# Designing a minibinder against bleomycin resistance protein

The target, a bacterial bleomycin resistance protein: MIVHQTCPVLRIEDAREALNFWCETAGFAKDWEHRFEPGFPLYVQVSRGGLVLHLSQHQGDAPPGGLVFVRLEGLAAFCTELQQAGLAVAIRDQDWGQEMELRDPFGNRIRFCETPPAG

The starting design, a 71-residue minibinder: NALSPAEEARARRRLRRQIMRKLRRKLREALRDGASEEEIARIERQIESIIRFAQFQSARALQDIYDYLNQ

In silico complex, binder last:
């Protein structure tokens, strides 16, 4: 099995609020957006640092309140950046590493986790 | 309420084909009737939309598109 890309799909409601949160505040790039017609539900791909997400207004694509677990490096710098953008995020120490939970306005959560390299 | 995986796959395949047939007919009629460049471009964008993005859509999302086109 060869996987080319993994794209979690998250439910969003207001499109402008979603793009402002993910792109303006959280610093994700908007890779592309799609609507069948003006006024139709939005479907958009956003990405940052190899994390690729699909955000969908469509009923039936994803249920509300998704959760994604993400392993990464550089959590401290990322947390500082988000705090400077006004988000109430914090790093928490756990036995398995450091973690930070990012919550969007629609109840979706990303749990970022940095574990020291095995030594 | 929820479709089985097999029912979902069949519905998505059927709906994509129905939408594409309707859009291609709309395009042929628009060209025949001398529609504006703007109207023709809109239909062409709708066709491209289905070709590129139907793969991400649930059966429900495709059904909503088909219902819109049948109004």
């Amino acid at each position: 099995m060869i996987v080319h890309q993994t794209c979690p799909v998250l439910r969003i409601e207001d499109a402008r609020e979603a793009l402002n949160f993910w792109c303006e505040t959280a610093g994700f790039a908007k890779d592309w957006e799609h609507r069948f017609e003006p006024g139709f539900p939005l479907y958009v791909q956003v990405s940052r640092g190899g994390l690729v997400l699909h955000l969908s207004q469509h009923q039936g694509d994803a249920p509300p309140g998704g959760l994604v677990f993400v392993r990464l490096e550089g959590l401290a710098a990322f947390c500082t950046e988000l705090q400077q953008a006004g988000l109430a995020v914090a790093i928490r120490d756990q036995d398995w590493g450091q973690e930070m939970e990012l919550r969007d306005p629609f109840g979706n959560r990303i749990r970022f986790c940095e574990t020291p390299p095995a030594g | 309420n929820a479709l089985s995986p097999a029912e979902e796959a069949r519905a998505r395949r059927r709906l994509r084909r129905q939408i594409m047939r309707k859009l291609r007919r709309k395009l042929r009629e628009a060209l025949r009737d001398g529609a504006s460049e703007e109207e023709i471009a809109r239909i062409e964008r709708q066709i491209e939309s289905i070709i590129r993005f139907a793969q991400f859509q649930s059966a429900r999302a495709l059904q909503d598109i088909y219902d819109y086109l049948n109004q």

The target's site combines strand residues Trp32, His34, Tyr43 and His54 with loop residues including Phe36, Glu37, Phe40 and the stretch from His58 to Asp61. The binder meets it with its second and third helices and the loop between them, and every mutation below is in the binder. All structures and binding effects here come from computation and are not experimental measurements.

## Q57M + Y68L

The binder's loop residue Gln57 hydrogen-bonds to the target's His58, while Tyr68 in helix 3 lies against Phe36, Glu37 and Phe40 and hydrogen-bonds to Glu37. What happens with methionine and leucine in their places?

The pair is predicted to diminish binding. Met57 only grazes the target's His34, and Leu68 keeps the phenylalanines but loses Glu37. The binder's Arg60 also loses its hydrogen bond to Gln59. Lost polar contacts may be the cost, though neither mutation can be singled out.

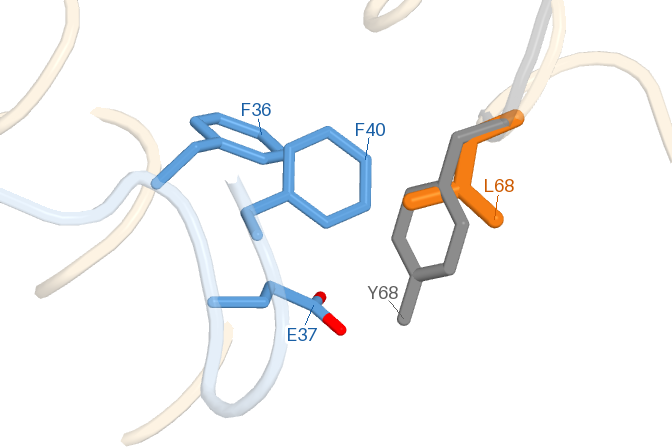
Y68L beside Phe36, Glu37 and Phe40, with the old side chain gray, the new one orange and target residues blue. These views use one predicted model apiece and draw its polar contacts as dashes; some don't hold up in repeat predictions, and the text doesn't count them.

## F53H + R60S

Phe53 in helix 2 rests on the target's Trp32 and His34, and Arg60 in helix 3 hydrogen-bonds to its Gln59. How do histidine and serine compare?

Predicted binding is about the same. His53 keeps both aromatic partners, probably because it too is a flat ring. Ser60 hardly reaches the target, and the binder's Asp64 replaces Gln57 in hydrogen-bonding to His58. The starting design stays.

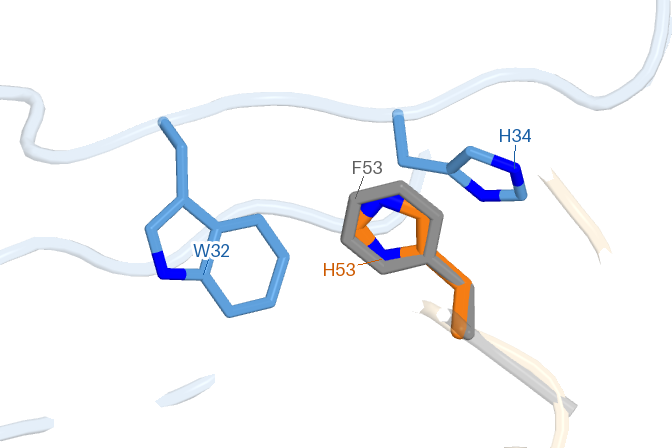
F53H with the target's Trp32 and His34.

## I65L

Ile65 in helix 3 sits against the target's Phe36 and Phe40. Does changing to its isomer leucine matter?

The variant is a similar predicted binder and is not kept. Leu65 touches the same rings, suggesting that either branching pattern suits this hydrophobic patch.

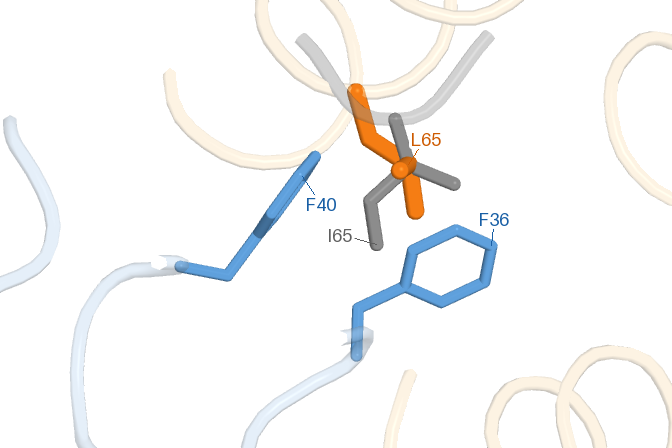
I65L with the target's Phe36 and Phe40.

## Q46R + R60G

Gln46 in helix 2 contacts the target's Phe36 and hydrogen-bonds to Glu37, while Arg60 reaches Gln59. What follows from arginine at 46 and glycine at 60?

Together they are predicted to impair binding. Arg46 forms a salt bridge with Glu37, but the binder's Arg42 loses its own, so one bridge merely replaces another. Gly60 makes no lasting contact and may also loosen its helix.

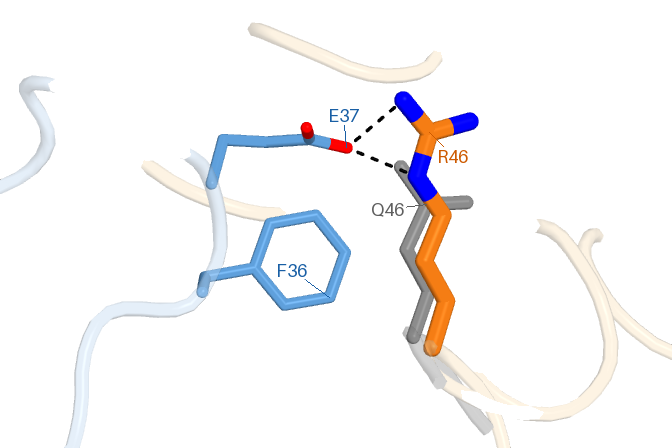
Q46R with the target's Phe36 and Glu37.

## F56I

Phe56 in helix 2 touches the target's Trp32, Tyr43 and His54. What does isoleucine do here?

It leaves predicted binding essentially unchanged, and Phe56 stays. Ile56 gives up His54 but keeps Trp32 and Tyr43, so nonpolar bulk against those rings may be enough.

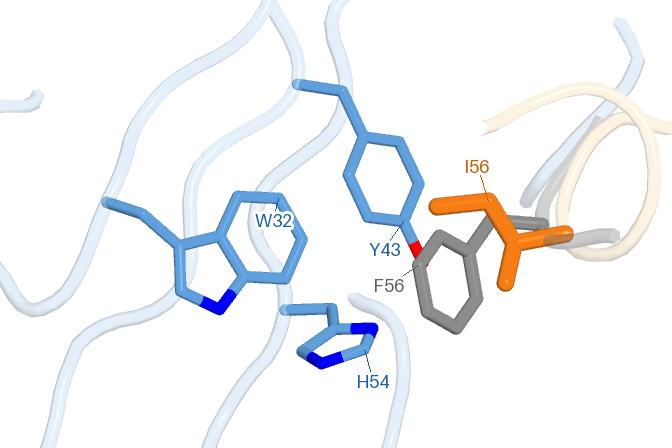
F56I with the target's Trp32, Tyr43 and His54.

## Q57Y

Gln57 reaches from the binder's loop to hydrogen-bond with the target's His58. How does tyrosine fare?

It is predicted to boost binding, and this variant becomes the best design so far. Tyr57 lies against both His34 and His58 and hydrogen-bonds to His34. A ring with a polar tip seems well suited to these histidines, enough to offset the hydrogen bonds lost from the binder's Ser49 to His34 and from Ser58 to Asp61. Ser58 now bonds to the backbone of the target's Gln59.

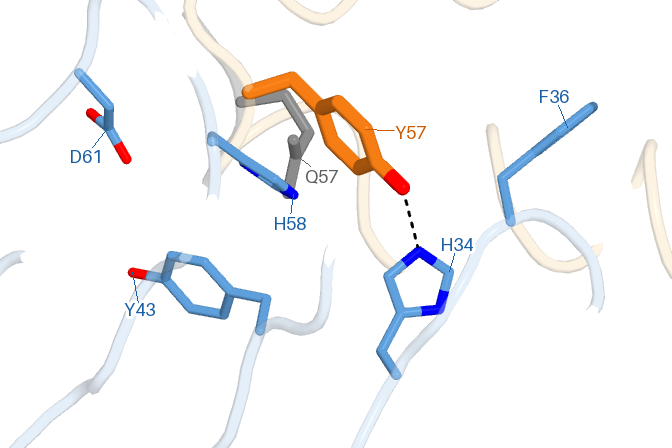
Q57Y amid the target's His34, Phe36, Tyr43, His58 and Asp61.

## Y57N + I65E

Tyr57 spans the target's His34 and His58, and Ile65 meets Phe36 and Phe40. What is the effect of asparagine and glutamate, respectively?

The result is a far poorer predicted binder, with no reliable placement on the target. Removing the ring at 57 and putting a charge beside the phenylalanines are both plausible causes.

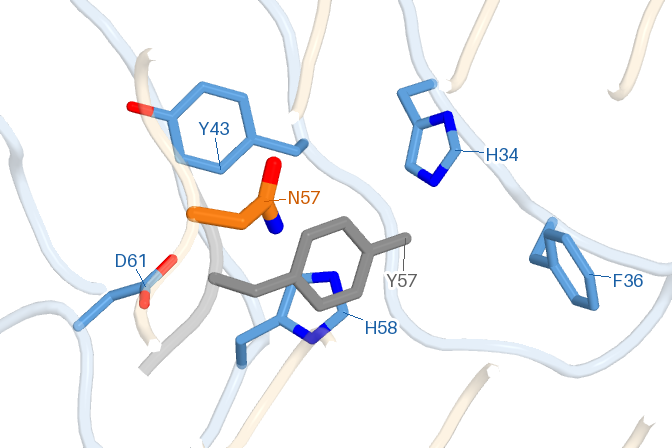
Y57N amid the target's His34, Phe36, Tyr43, His58 and Asp61.

## R42Y

Arg42 in helix 2 forms a salt bridge with the target's Glu37. What changes with tyrosine?

The mutation is predicted to diminish binding. Tyr42 touches Glu37 and hydrogen-bonds to it, but a neutral hydroxyl is probably a weaker partner for the carboxylate than arginine's positive charge.

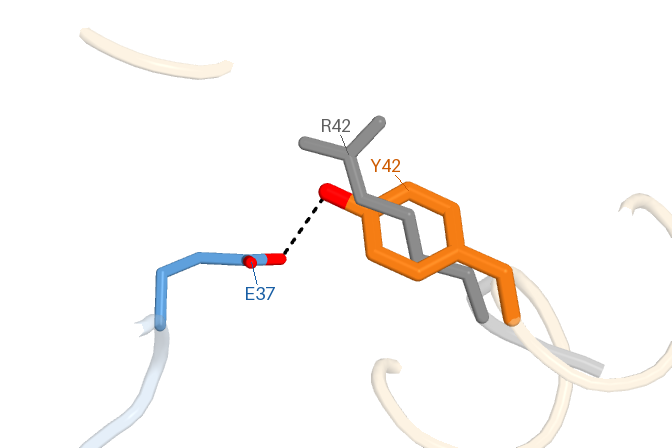
R42Y with the target's Glu37.

## R60H

In the best design so far, Arg60 lies along the target's Gln59 and Gly60. Does histidine make a difference?

Predicted binding hardly moves, so arginine remains. His60 keeps only Gln59, which suggests that the contact with Gly60 adds little.

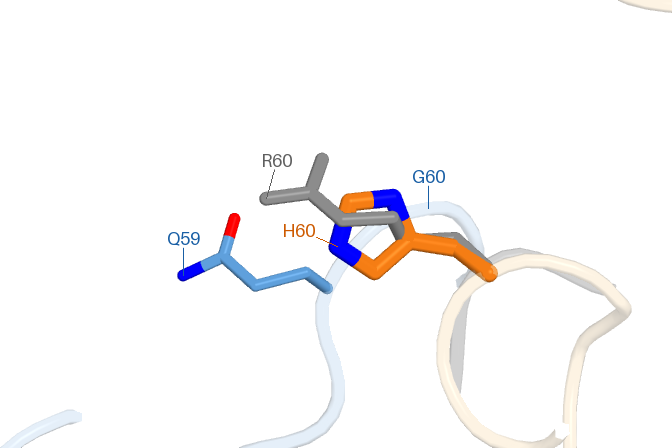
R60H with the target's Gln59 and Gly60.

## Q46I + F53V

Gln46 contacts the target's Phe36 and Glu37, and Phe53 covers Trp32 and His34. How do the β-branched isoleucine and valine perform?

This variant is a poorer predicted binder. Ile46 retains only Phe36 and Val53 only His34. New contacts nearby, including the binder's Tyr57 against Tyr43, apparently do not compensate, and either mutation could be responsible.

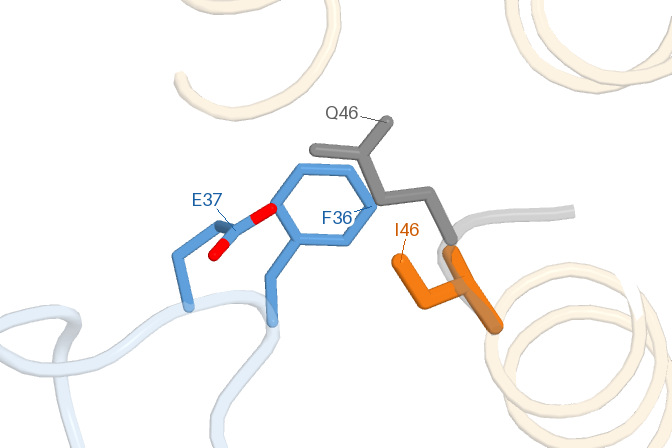
Q46I with the target's Phe36 and Glu37.

## Y68K

Tyr68 lies across the target's Phe36, Glu37 and Phe40, a mix of rings and negative charge. What does lysine bring?

It is predicted to impair binding severely, and the binder no longer adopts a dependable position. Although lysine could in principle pair with Glu37, a broad ring against the phenylalanines seems to matter more.

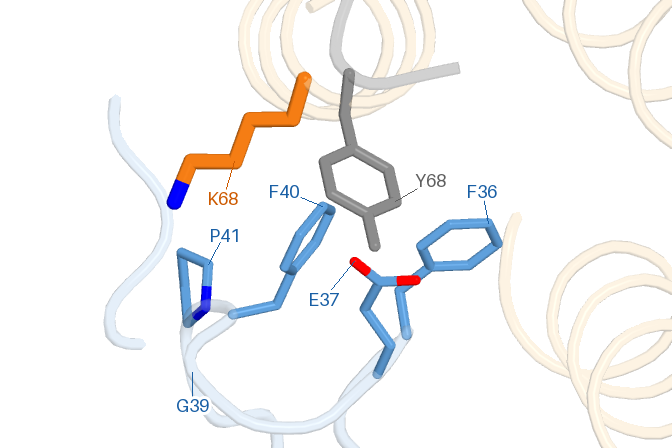
Y68K near the target's Phe36, Glu37, Gly39, Phe40 and Pro41.

## R60T

Arg60 still borders the target's Gln59 and Gly60. What about the much shorter threonine?

Predicted binding stays level, and the mutation is not adopted. Thr60 touches Gln59 alone, another sign that neither length nor charge is essential here.

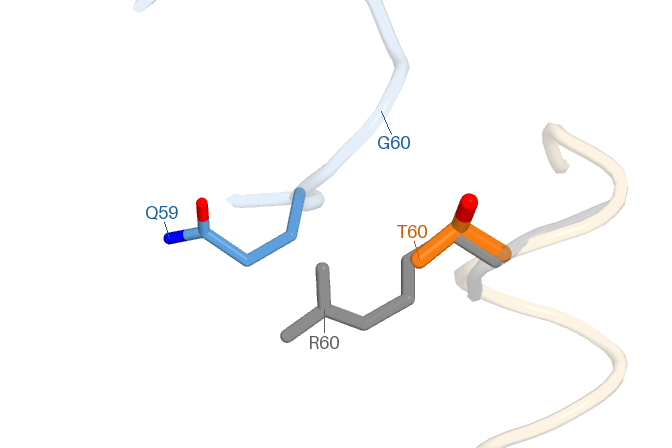
R60T with the target's Gln59 and Gly60.

## R42H + I50Y

In helix 2, Arg42 pairs with the target's Glu37 and Ile50 rests on Phe36. How does the design respond to histidine and tyrosine there?

The combination is predicted to diminish binding. Tyr50 still meets Phe36, but His42 scarcely reaches Glu37. The missing salt bridge would fit the R42Y result, although the larger residue at 50 may contribute.

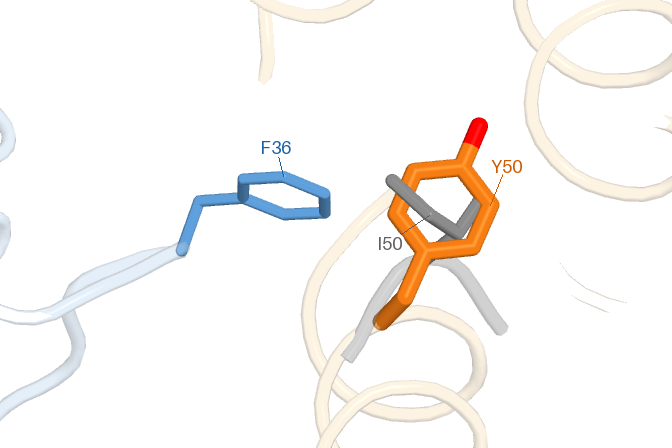
I50Y with the target's Phe36.

## F56H + R60Q

Phe56 nestles among the target's Trp32, Tyr43 and His54, while Arg60 flanks Gln59 and Gly60. What do histidine and glutamine do in their stead?

They yield a poorer predicted binder. His56 holds only Tyr43, and Gln60 has no persistent partner. Given the tolerance seen at 60, the smaller, more polar ring at 56 is the likelier cause, though it is not tested alone.

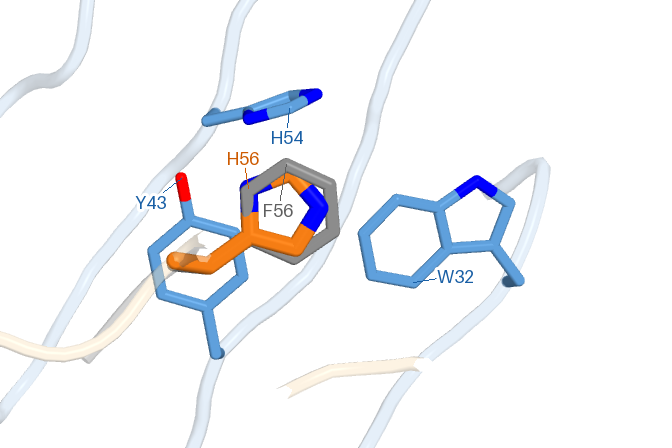
F56H with the target's Trp32, Tyr43 and His54.

## Q46M + I65V

Gln46 touches the target's Phe36 and hydrogen-bonds to Glu37, and Ile65 contacts Phe36 and Phe40. What comes of methionine at 46 and valine at 65?

The pair is predicted to improve binding, and both mutations are carried forward. Met46 lies against Phe36 and Glu37, Val65 keeps Phe36, and the binder's Tyr68 regains a hydrogen bond to Glu37. Methionine's flexible, nonpolar chain may suit Phe36, but the credit cannot be divided between the mutations.

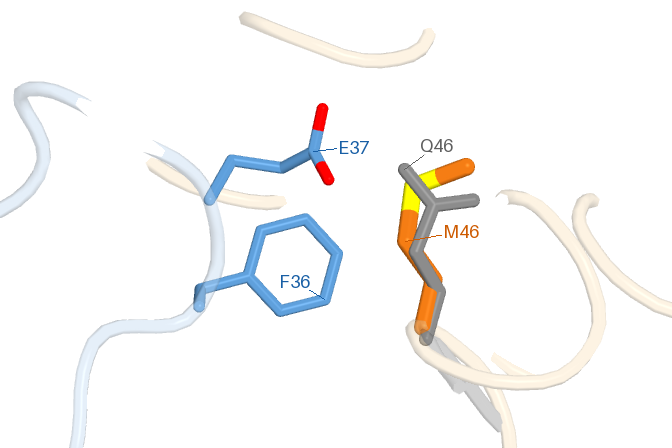
Q46M with the target's Phe36 and Glu37.

## F56I + V65Y

Phe56 meets the target's Trp32, Tyr43 and His54, and Val65 meets Phe36. What happens when isoleucine at 56 accompanies tyrosine at 65?

This variant is predicted to diminish binding sharply. Ile56 loses His54, and Tyr65 reaches both Phe36 and Phe40, but the binder's Met46 comes away from Phe36 and Glu37. Since F56I alone changed little in an earlier background, the bulky tyrosine may be pushing the binder out of position.

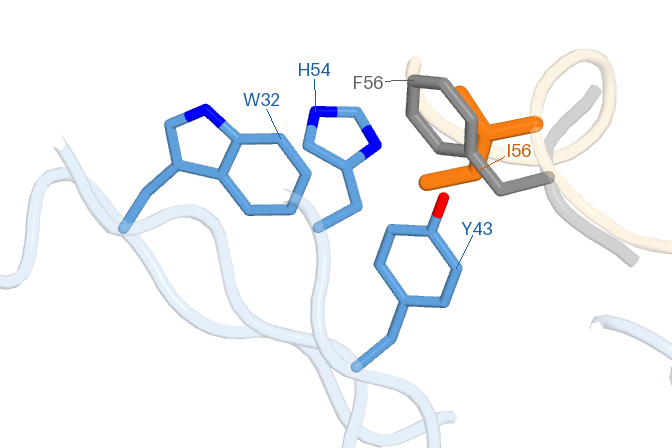
F56I with the target's Trp32, Tyr43 and His54.

## F53V

Phe53 lies against the target's Trp32 and His34. What does valine do with no accompanying mutation?

It makes a much poorer predicted binder. Val53 loses Trp32, and the binder's Tyr57 stops packing against His34 while picking up Tyr43. With histidine tolerated earlier, the inference is that this position needs a ring that reaches Trp32.

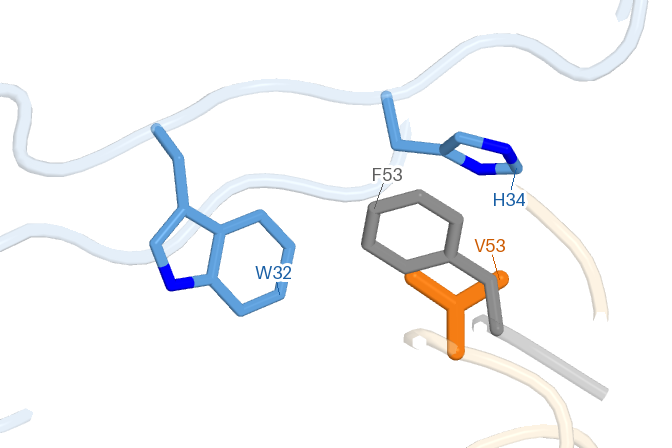
F53V with the target's Trp32 and His34.

## A61M

Ala61 in helix 3 touches only the target's His58. How does the longer methionine fare?

It is predicted to boost binding and is kept. Met61 retains His58 and extends to Phe40 and Pro41, probably covering nonpolar surface that alanine leaves bare. The binder's Ser49 also gains contact with Phe36.

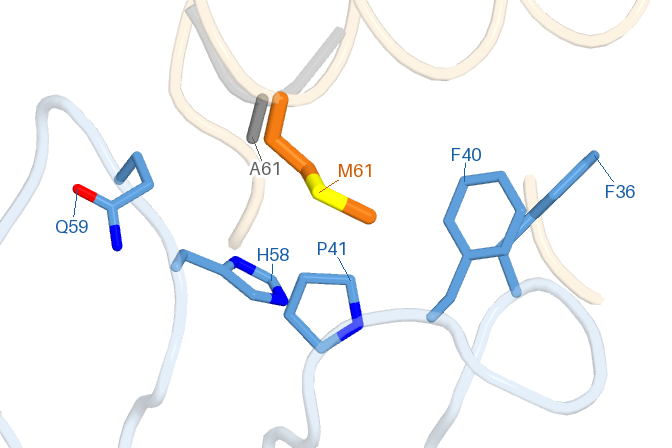
A61M amid the target's Phe36, Phe40, Pro41, His58 and Gln59.

## The final design

The best design overall carries Q46M + Q57Y + A61M + I65V. It is a far better predicted binder than the start, with a confidently modelled interface.

Its sequence: NALSPAEEARARRRLRRQIMRKLRRKLREALRDGASEEEIARIERMIESIIRFAQFYSARMLQDVYDYLNQ

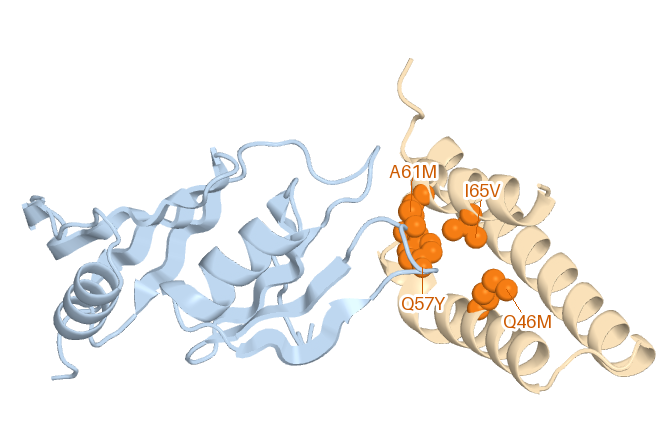
The final complex, with the target pale blue, the binder pale orange and the side chains that differ from the start as orange spheres.

## What this target wants

The predictions favor broad, largely nonpolar coverage of the target's rings. On the strand side, that means a ring at binder position 53 against Trp32 and His34, a sizeable hydrophobic residue at 56 against Trp32 and Tyr43, and tyrosine at 57 bridging His34 and His58.

Around the target's Phe36 and Phe40, they favor tyrosine at 68, a modest aliphatic residue at 65, and methionine at 61, which also reaches Pro41. Methionine at 46 is supported only together with valine at 65. The binder's Ile50 and Leu69 add to the cover on Phe36, though neither is varied alone. The target's Glu37 is best served by arginine at 42, while position 60 accepts several polar residues.

The predictions argue against shrinking 53 to valine, placing lysine at 68 or giving up the salt bridge from 42. Histidine at 56 and glutamate or tyrosine at 65 also look unfavorable, though that evidence comes only from paired mutations.